Side-chain replacements in a minibinder against a DUF1273 family protein

The surface covered by the binder was a largely helical face of a DUF1273 family protein from Eubacteriales. It combined small serines and aliphatic side chains, against which a helix could lie closely, with charged residues, notably a pair of arginines.

Target sequence: MEKACSGFGHRTVFGNIELAVQACVIQAIEMGCTVFYTGAMGEFDSVFISAVRAAKRRYPALGLRLICVKPYLTNEMNTHKAQYDALYDDVLVPEELMGLHYKRAIPARNRWMVDRSDMVIGYVIRQTGGAYAAVQYARTQGKVVCPVIASDQ

Starting sequence of the 65-residue minibinder: NESLYSQKARSEWALFKDLAKQAASGEEKAWHAEKIAELEALWNAGDVEGFDRKLDIALVRSLPF

Predicted starting complex, target first:
């Protein structure tokens, strides 16, 4: 079975996280991860996506895959198909989430991602919100957590 | 393969420029103009990796939700 890594982080980033995220992605690759999941929400996720895409370009023989996991179907998946196709190897809504109220869908999507991951890369600077909850869940499930610490540079 | 890389980068760059043309508000237009100037500066300096990173981030940030 392929090993997987998910990224979770706050929607707003303070400072620079590019090198720290790159280091965590390299660690995931060294651990044997070939699948990377993202929720594609906010600033951390954009840096995580970019780091994984850079790794795909640098190590094409590894067959790395970047998958966007949506909590529910949205109109943007159709009207912005070109952007989704440019960024991701796949975009999916897990069947387990179908029919959930939207307030329950995002936390359930995050748990789905953690459950399918061997490693989590996390940018959490506050003890609140979805990224905090996802990383805490990962820790309770015994997943490897690579914390991202921002720099002033 | 540089040829394949150049083709993909051009299509993603063209996609971002098309998105910039669709910007409706002054704030959106200013944001796109700033990112295009940053990307052009990186390209003109020969910083291909920097161009790729900033373009990836700009494309993600241009998506709703």
């Amino acid at each position: 079975m392929e090993k997987a890594c998910s990224g979770f982080g706050h929607r707003t980033v303070f400072g620079n996280i590019e090198l720290a995220v790159q280091a965590c992605v390299i660690q995931a690759i060294e651990m044997g991860c070939t699948v990377f999941y993202t929720g594609a929400m906010g600033e951390f996720d954009s840096v995580f996506i970019s780091a994984v895409r850079a790794a795909k370009r640098r190590y094409p023989a590894l067959g790395l895959r970047l998958i966007c996991v949506k909590p529910y179907l949205t109109n943007e998946m159709n009207t912005h198909k070109a952007q989704y196709d440019a960024l991701y190897d796949d975009v999916l809504v897990p069947e387990e989430l179908m029919g959930l109220h939207y307030k329950r869908a995002i936390p359930a999507r995050n748990r789905w991602m953690v459950d399918r991951s061997d490693m989590v890369i996390g940018y959490v600077i506050r003890q609140t919100g979805g990224a905090y909850a996802a990383v805490q869940y990962a820790r309770t499930q015994g997943k490897v957590v690579c914390p991202v610490i921002a720099s002033d540079q | 393969n540089e040829s394949l890389y150049s083709q993909k980068a051009r299509s993603e760059w063209a996609l971002f420029k098309d998105l910039a043309k669709q910007a409706a508000s002054g704030e959106e237009k200013a944001w796109h103009a700033e990112k295009i100037a940053e990307l052009e500066a990186l390209w003109n300096a020969g910083d291909v990796e920097g161009f790729d990173r900033k373009l990836d981030i700009a494309l993600v940030r241009s998506l709703p939700f």

In the starting design, the binder's third helix ran across target Ser46, Ile49, Ser50, Arg53, Arg57 and Leu87, while its first helix reached target Arg53, Ala82 and Gln83. All structures and effects described here were obtained by computation, and none was measured experimentally. Each variant was built from and compared with the best design so far, termed the parent, and its replacements were carried forward only if it improved on that design.

1. Aspartate in place of binder Arg53 was predicted to be detrimental to binding relative to the parent. The arginine, in the third helix, had formed a salt bridge with target Glu18 and a backbone hydrogen bond to target Ser50. The variant could not be placed reliably on the target, but a carboxylate facing Glu18 would plausibly have been repelled.

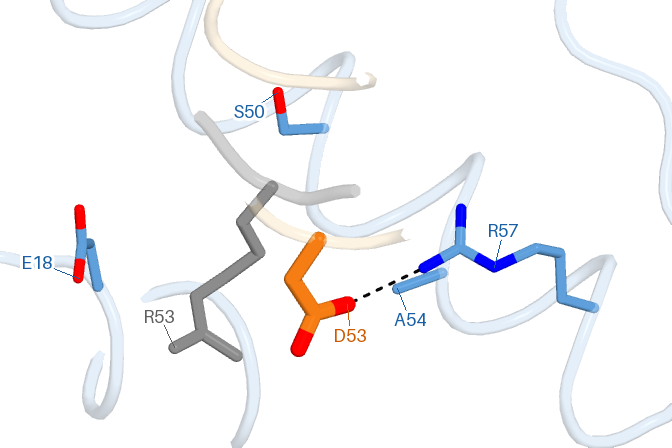
Aspartate (orange) in place of binder Arg53 (gray), with target Glu18, Ser50, Ala54 and Arg57 in blue. Throughout, dashed lines are the polar contacts of just the one model drawn; the discussion ignores those that don't recur across predictions.

2. The variant with aspartate in place of Glu12 and lysine in place of Asp52 was modelled as a worse binder than the parent. From the first and third helices, the original acids had paired with target Arg53 and Arg57, respectively. No dependable complex emerged, and the loss could not be assigned to either replacement.

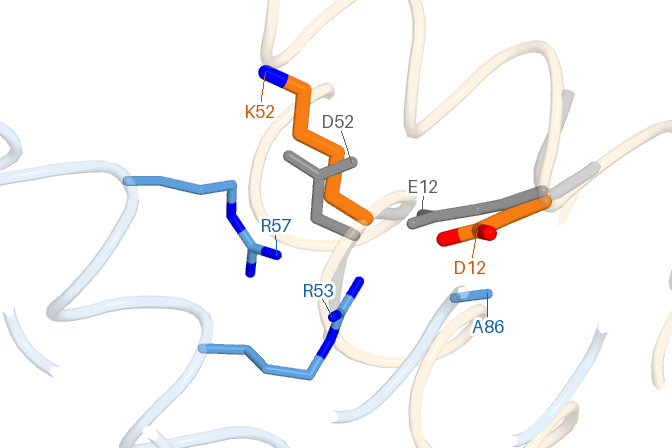
Aspartate in place of Glu12 and lysine in place of Asp52, overlaid on the parent's pose beside target Arg53, Arg57 and Ala86.

3. Introduced into the parent, phenylalanine in place of Leu59 loosened predicted binding. This third-helix leucine had rested against target Leu87. Although the variant's position was uncertain, the result suggested that hydrophobicity alone was insufficient here and that a rigid aromatic ring fitted poorly.

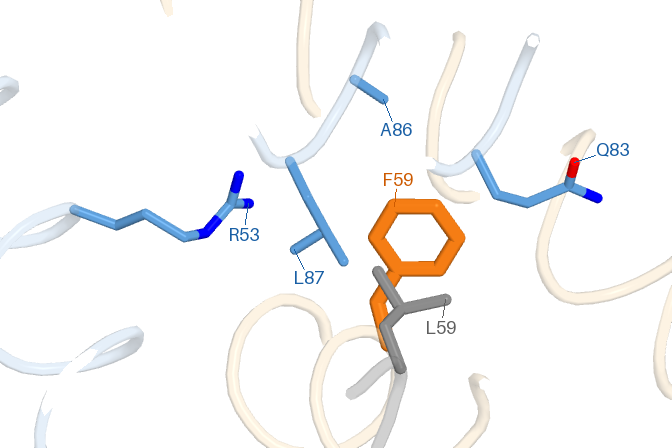
Phenylalanine in place of Leu59, with target Arg53, Gln83, Ala86 and Leu87.

4. With glutamate in place of Lys8 and valine in place of Leu59, the binder was expected to hold the target far less tightly than the parent did. Lys8, in the first helix, had lain near the like charge of target Arg53, so an acid seemed chemically reasonable. The shorter valine may have fallen short of target Leu87, but without a trustworthy structure or separate tests the cause remained open.

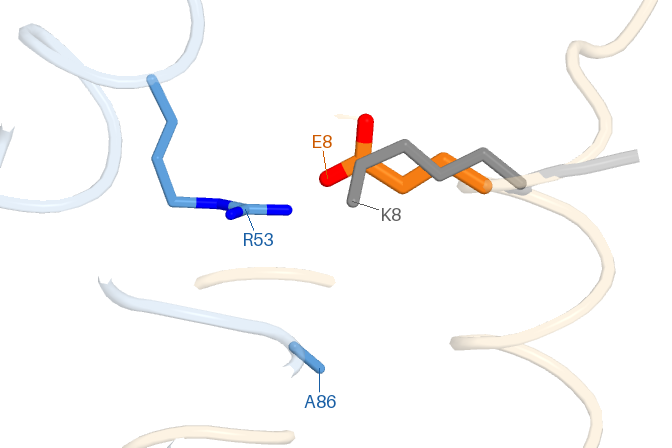
Glutamate in place of Lys8, overlaid on the parent's pose near target Arg53 and Ala86.

5. The computed effect of valine in place of Ile57 was a large reduction in binding. The isoleucine had packed from the third helix against target Ser46, and the variant had no well-defined binding mode. Since valine is smaller by only one methylene group, a close fit at this position probably mattered greatly.

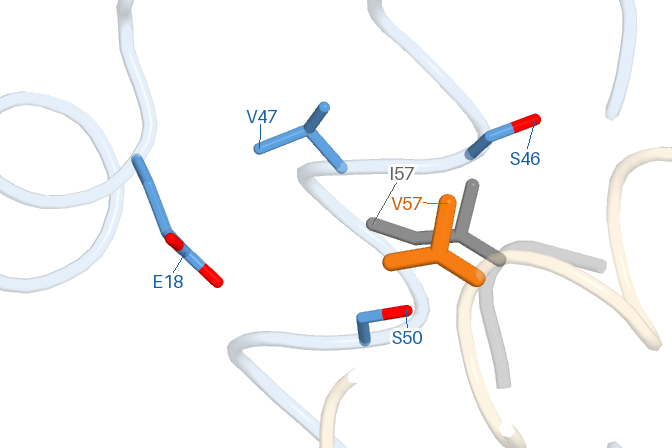
Valine in place of Ile57, with target Glu18, Ser46, Val47 and Ser50.

6. Arginine in place of Lys54, together with methionine in place of Asp56, was predicted to be highly detrimental. Within the third helix, Lys54 had made no persistent target contact, whereas Asp56 had lain against target Ser50 and bridged both target Arg53 and Arg57. Loss of that carboxylate was the likelier cause, although the replacements were not separated and the complex was poorly defined.

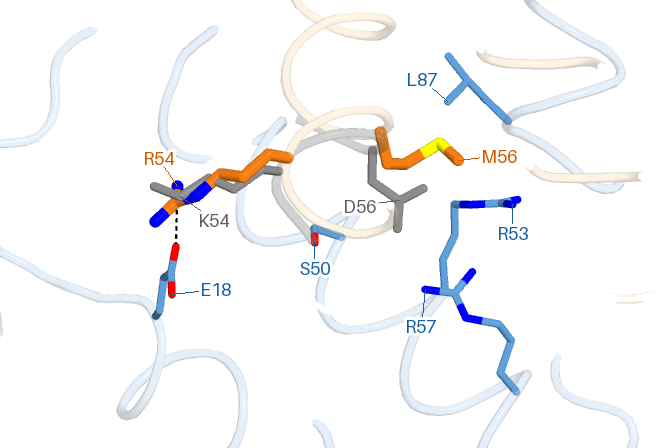
Methionine in place of Asp56 and arginine in place of Lys54, with target Glu18, Ser50, Arg53 and Arg57.

7. The variant carrying arginine in place of Asp56 and lysine in place of Leu63 was a far worse predicted binder than the parent. One replacement put a positive charge where an acid had joined two target arginines; the other removed a leucine lying against target His80, Gln83 and Tyr84. Repulsion at position 56 was a reasonable inference, though no reliable arrangement was available to support it.

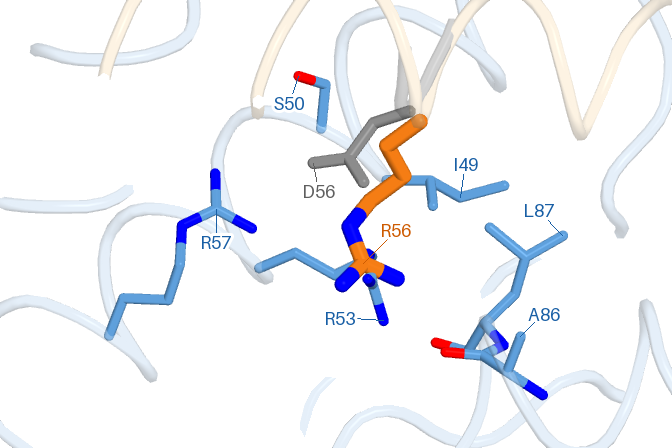
Arginine in place of Asp56, overlaid on the parent's pose among target Ser50, Arg53, Arg57 and Leu87.

8. Aspartate in place of Pro64 greatly tightened modelled binding. At the end of the third helix, the proline had contacted target Glu76 and His80, whereas the aspartate only grazed target Gly42. Elsewhere, binder Lys54 gained a salt bridge to target Glu18, Ser62 a hydrogen bond to target Gln83, and Leu63 contact with target Glu76, while Phe65 left target Met41. Removing the constrained proline may have let the helix end settle differently. This variant became the parent.

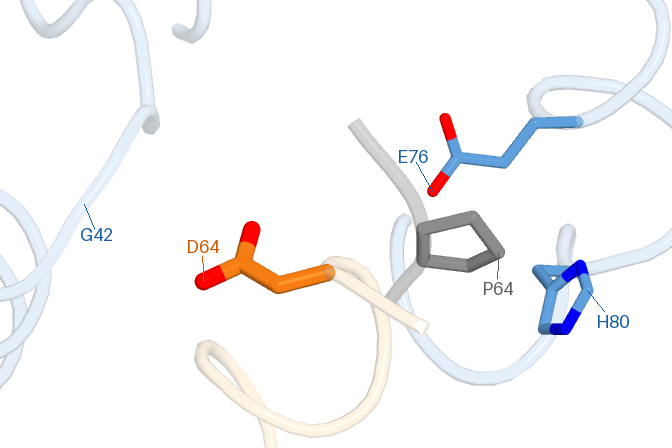
Aspartate in place of Pro64, with target Gly42, Glu76 and His80.

9. With asparagine in place of Leu63, the design was expected to bind about as tightly as the parent. The leucine had touched target Glu76, His80, Gln83 and Tyr84. Asparagine stayed against His80 and hydrogen-bonded to Gln83, which lost its bond to binder Ser62. A polar contact apparently compensated for reduced packing, and leucine was retained.

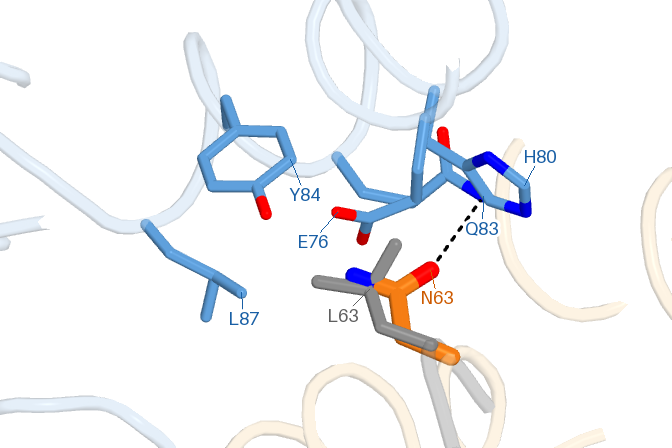
Asparagine in place of Leu63, with target Glu76, His80, Gln83 and Tyr84.

10. The predicted effect of phenylalanine in place of Leu15 was neutral. The first-helix leucine had covered target Ala82 and Gln83, but the ring met only Gln83. Binder Asp52 gained a salt bridge to target Arg57 and Asp56 a hydrogen bond to target Ser50, while Leu19 lost target Gln83 and Lys54 lost target Glu18. These changes seemingly cancelled.

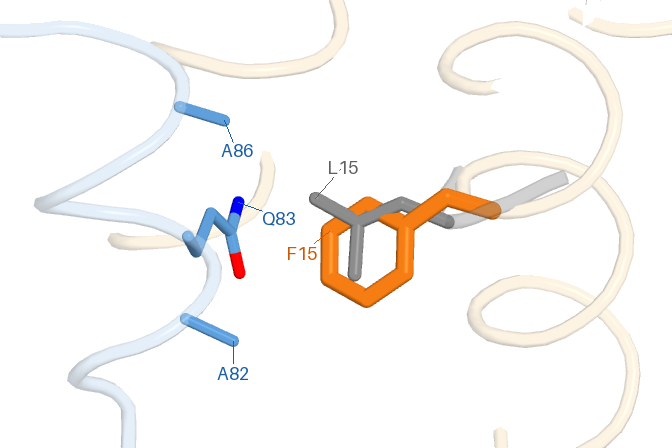
Phenylalanine in place of Leu15, with target Ala82, Gln83 and Ala86.

11. Arginine in place of Asp52 was predicted to benefit binding. Both side chains lay against target Arg57, and the arginine brought a like charge close to it. However, binder Glu49 now formed a salt bridge with Arg57, and binder Glu12 gained contact with target Ala86. These additions may have outweighed the repulsion, showing why a charge is best judged together with its neighbours. Arg52 was carried forward.

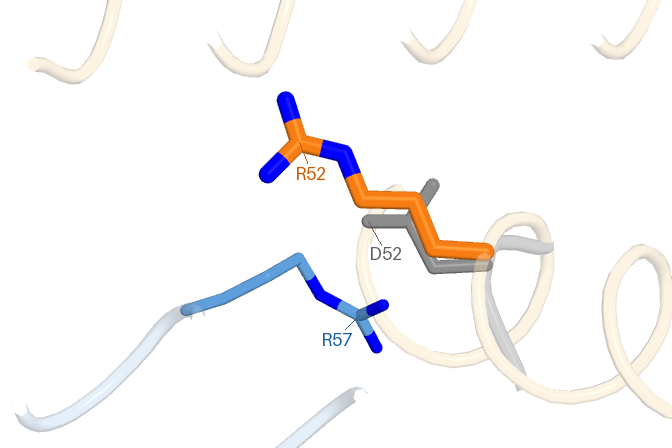
Arginine in place of Asp52, beside target Arg57.

12. The variant with isoleucine in place of Arg52 and alanine in place of Arg61 was computed to be a worse binder than the parent. Isoleucine still touched target Arg57, but alanine gave up the third-helix contact with target Ser46. The bridge from binder Glu49 to Arg57 disappeared, as did the contacts of Glu12 with target Ala86 and Ser62 with target Gln83. New interactions of Asp64 with target Arg11 and Gly42, and of Leu19 with target His80, apparently did not compensate. Neither replacement could be blamed alone.

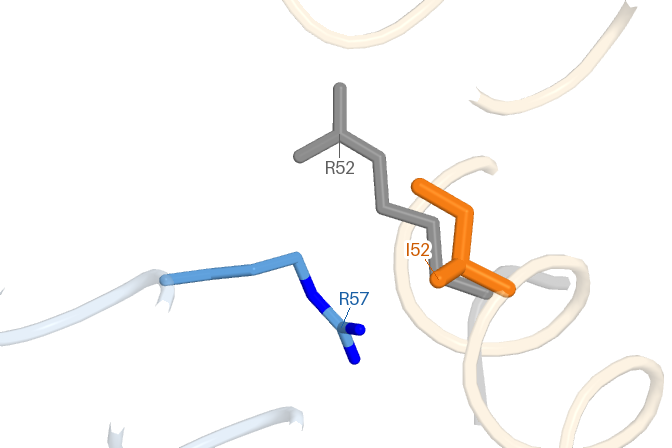
Isoleucine in place of Arg52, beside target Arg57.

13. Built into the parent, lysine in place of Ala24 preserved predicted binding. Neither side chain engaged the target consistently from this loop position. Binder Ser62 lost its hydrogen bond to target Gln83 and Leu63 its contact with target Glu76, suggesting that both interactions were dispensable. The parent was unchanged.

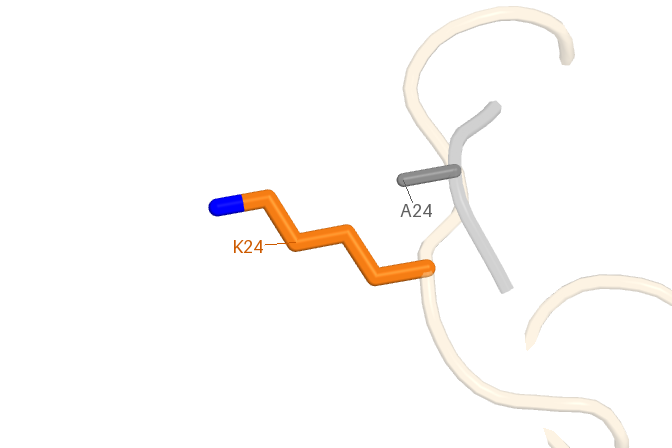
Lysine in place of Ala24, with no target residue near enough to be drawn.

14. With serine in place of Glu12 and tyrosine in place of Asp56, the variant was expected to bind far less tightly than the parent. Both acids had formed salt bridges with target Arg53; Glu12 had also touched target Ala86, and Asp56 had paired with target Arg57. The complex could not be modelled with confidence. Every variant lacking Asp56 had now fared very poorly, which implicated that residue, although each carried a second replacement.

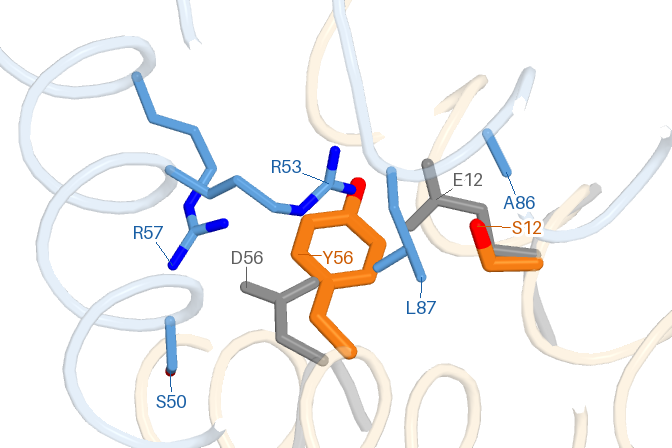
Tyrosine in place of Asp56 and serine in place of Glu12, overlaid on the parent's pose with target Ser50, Arg53, Arg57 and Ala86.

15. Valine in place of Tyr5 had a neutral effect on computed binding. The tyrosine, in the binder's amino-terminal loop, had leaned on target Arg57, whereas valine made no lasting contact. This peripheral packing therefore appeared to contribute little, and the replacement was not kept.

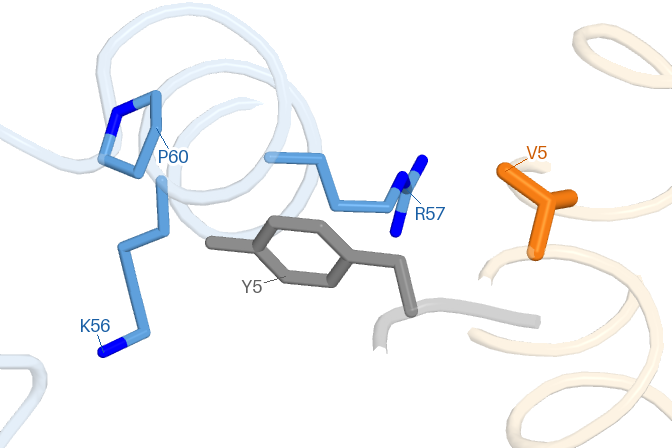
Valine in place of Tyr5, with target Lys56, Arg57 and Pro60.

16. Tyrosine in place of Val60 was predicted to be detrimental. The third-helix valine had sat among target Ser46, Ile49 and Leu87. Tyrosine lost Leu87, reached target Ala40 and Asp45, and hydrogen-bonded to the target backbone from Ala40 to Gly42. Meanwhile, binder Leu15, Lys54 and Arg61 lost contacts with target Gln83, Glu18 and Ser46, respectively. Accommodating the large ring probably cost more than its hydrogen bonds returned.

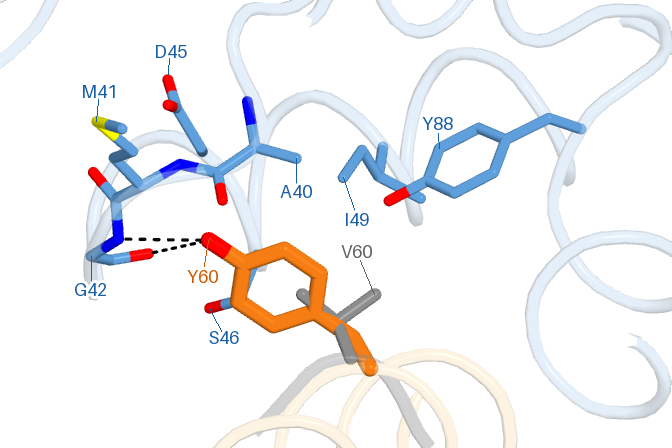
Tyrosine in place of Val60, with target Ala40, Met41, Gly42, Asp45, Ser46 and Ile49.

17. The variant combining lysine in place of Ala24 with asparagine in place of binder Arg53 was a better predicted binder than the parent. Asparagine kept the backbone hydrogen bond to target Ser50 and exchanged the salt bridge with target Glu18 for a hydrogen bond to target Arg57. Binder Leu19 gained contact with target His80 and Asp64 bonded to the backbone of target Gly42, while contacts of Glu12, Ser62 and Leu63 with target Ala86, Gln83 and Glu76 lapsed. Because Lys24 remained off the interface and had been neutral alone, the gain probably came from asparagine, whose uncharged amide could suit a site between opposite charges. Both replacements were carried forward.

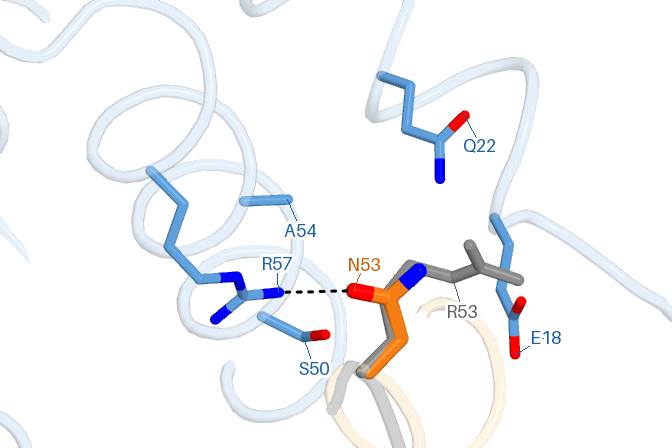
Asparagine in place of binder Arg53, with target Glu18, Ser50, Ala54 and Arg57.

18. Introduced together, aspartate in place of Ala9 and methionine in place of Glu12 tightened modelled binding. In the first helix, position 9 had no stable target contact before or after, while methionine traded the salt bridge with target Arg53 for packing against target Ala86. A nonpolar contact may have served better than an exposed ion pair, but a contribution from Asp9 could not be excluded. This variant became the parent.

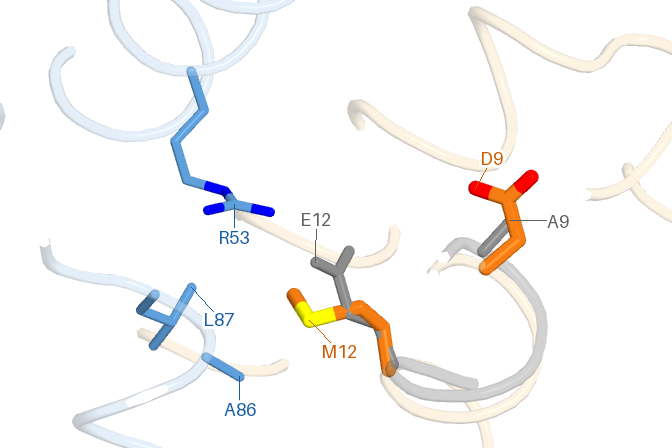
Methionine in place of Glu12 and aspartate in place of Ala9, with target Arg53, Ala86 and Leu87.

19. With isoleucine in place of Leu15 and aspartate in place of Arg52, the design was expected to bind less tightly than the parent. Isoleucine still touched target Gln83 but lost the backbone hydrogen bond to it and the contact with target Ala82. Aspartate formed a salt bridge with target Arg57, while binder Glu49 lost its own and Leu63 parted from target Tyr84. The result agreed with the earlier preference for Arg52, although either replacement could have contributed.

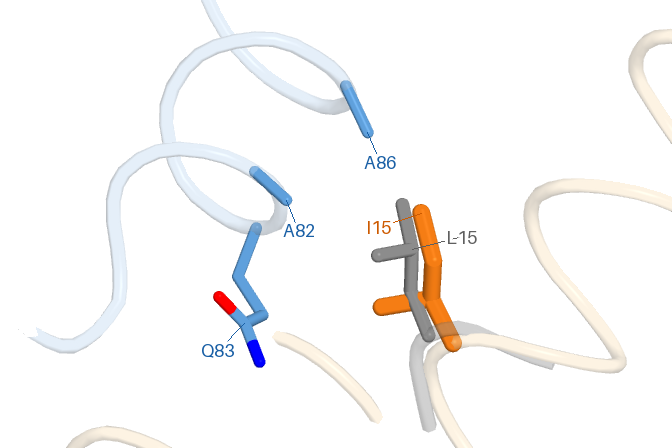
Isoleucine in place of Leu15, with target Ala82, Gln83 and Ala86.

The best design overall was variant 18, which differed from the start by Asp9, Met12, Lys24, Arg52, Asn53 and Asp64. Its interface was modelled with confidence, and it was predicted to bind far better than the starting design.

Final sequence: NESLYSQKDRSMWALFKDLAKQAKSGEEKAWHAEKIAELEALWNAGDVEGFRNKLDIALVRSLDF

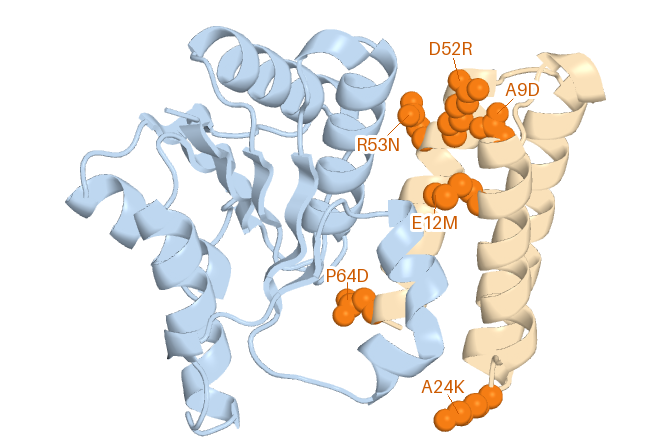
The final complex, with the target in pale blue, the binder in pale orange and side chains that differ from the start as orange spheres.

The predictions favored an interface carried by a closely fitting third helix. Its aliphatic core placed Ile57 against target Ser46, Val47 and Ser50, Leu59 against target Leu87, and Val60 among target Ser46, Ile49 and Leu87. Beside this core, Asp56 bridged target Arg53 and Arg57, and the latter was also engaged by an acid at binder position 49, arginine at 52 and a neutral amide at 53. Binder Lys54 paired with target Glu18. At position 64, aspartate was strongly preferred to proline and ultimately reached target Arg11 and Gly42. The first helix added nonpolar packing through Met12, Leu15 and Leu19 along target His80 to Ala86, whereas positions 5, 24 and 63 tolerated the single replacements tried.

The predictions disfavored shortening Ile57, aromatic rings at binder positions 59 and 60, and an acid at position 53. On the evidence of paired replacements, they also argued strongly against giving up the carboxylate of Asp56.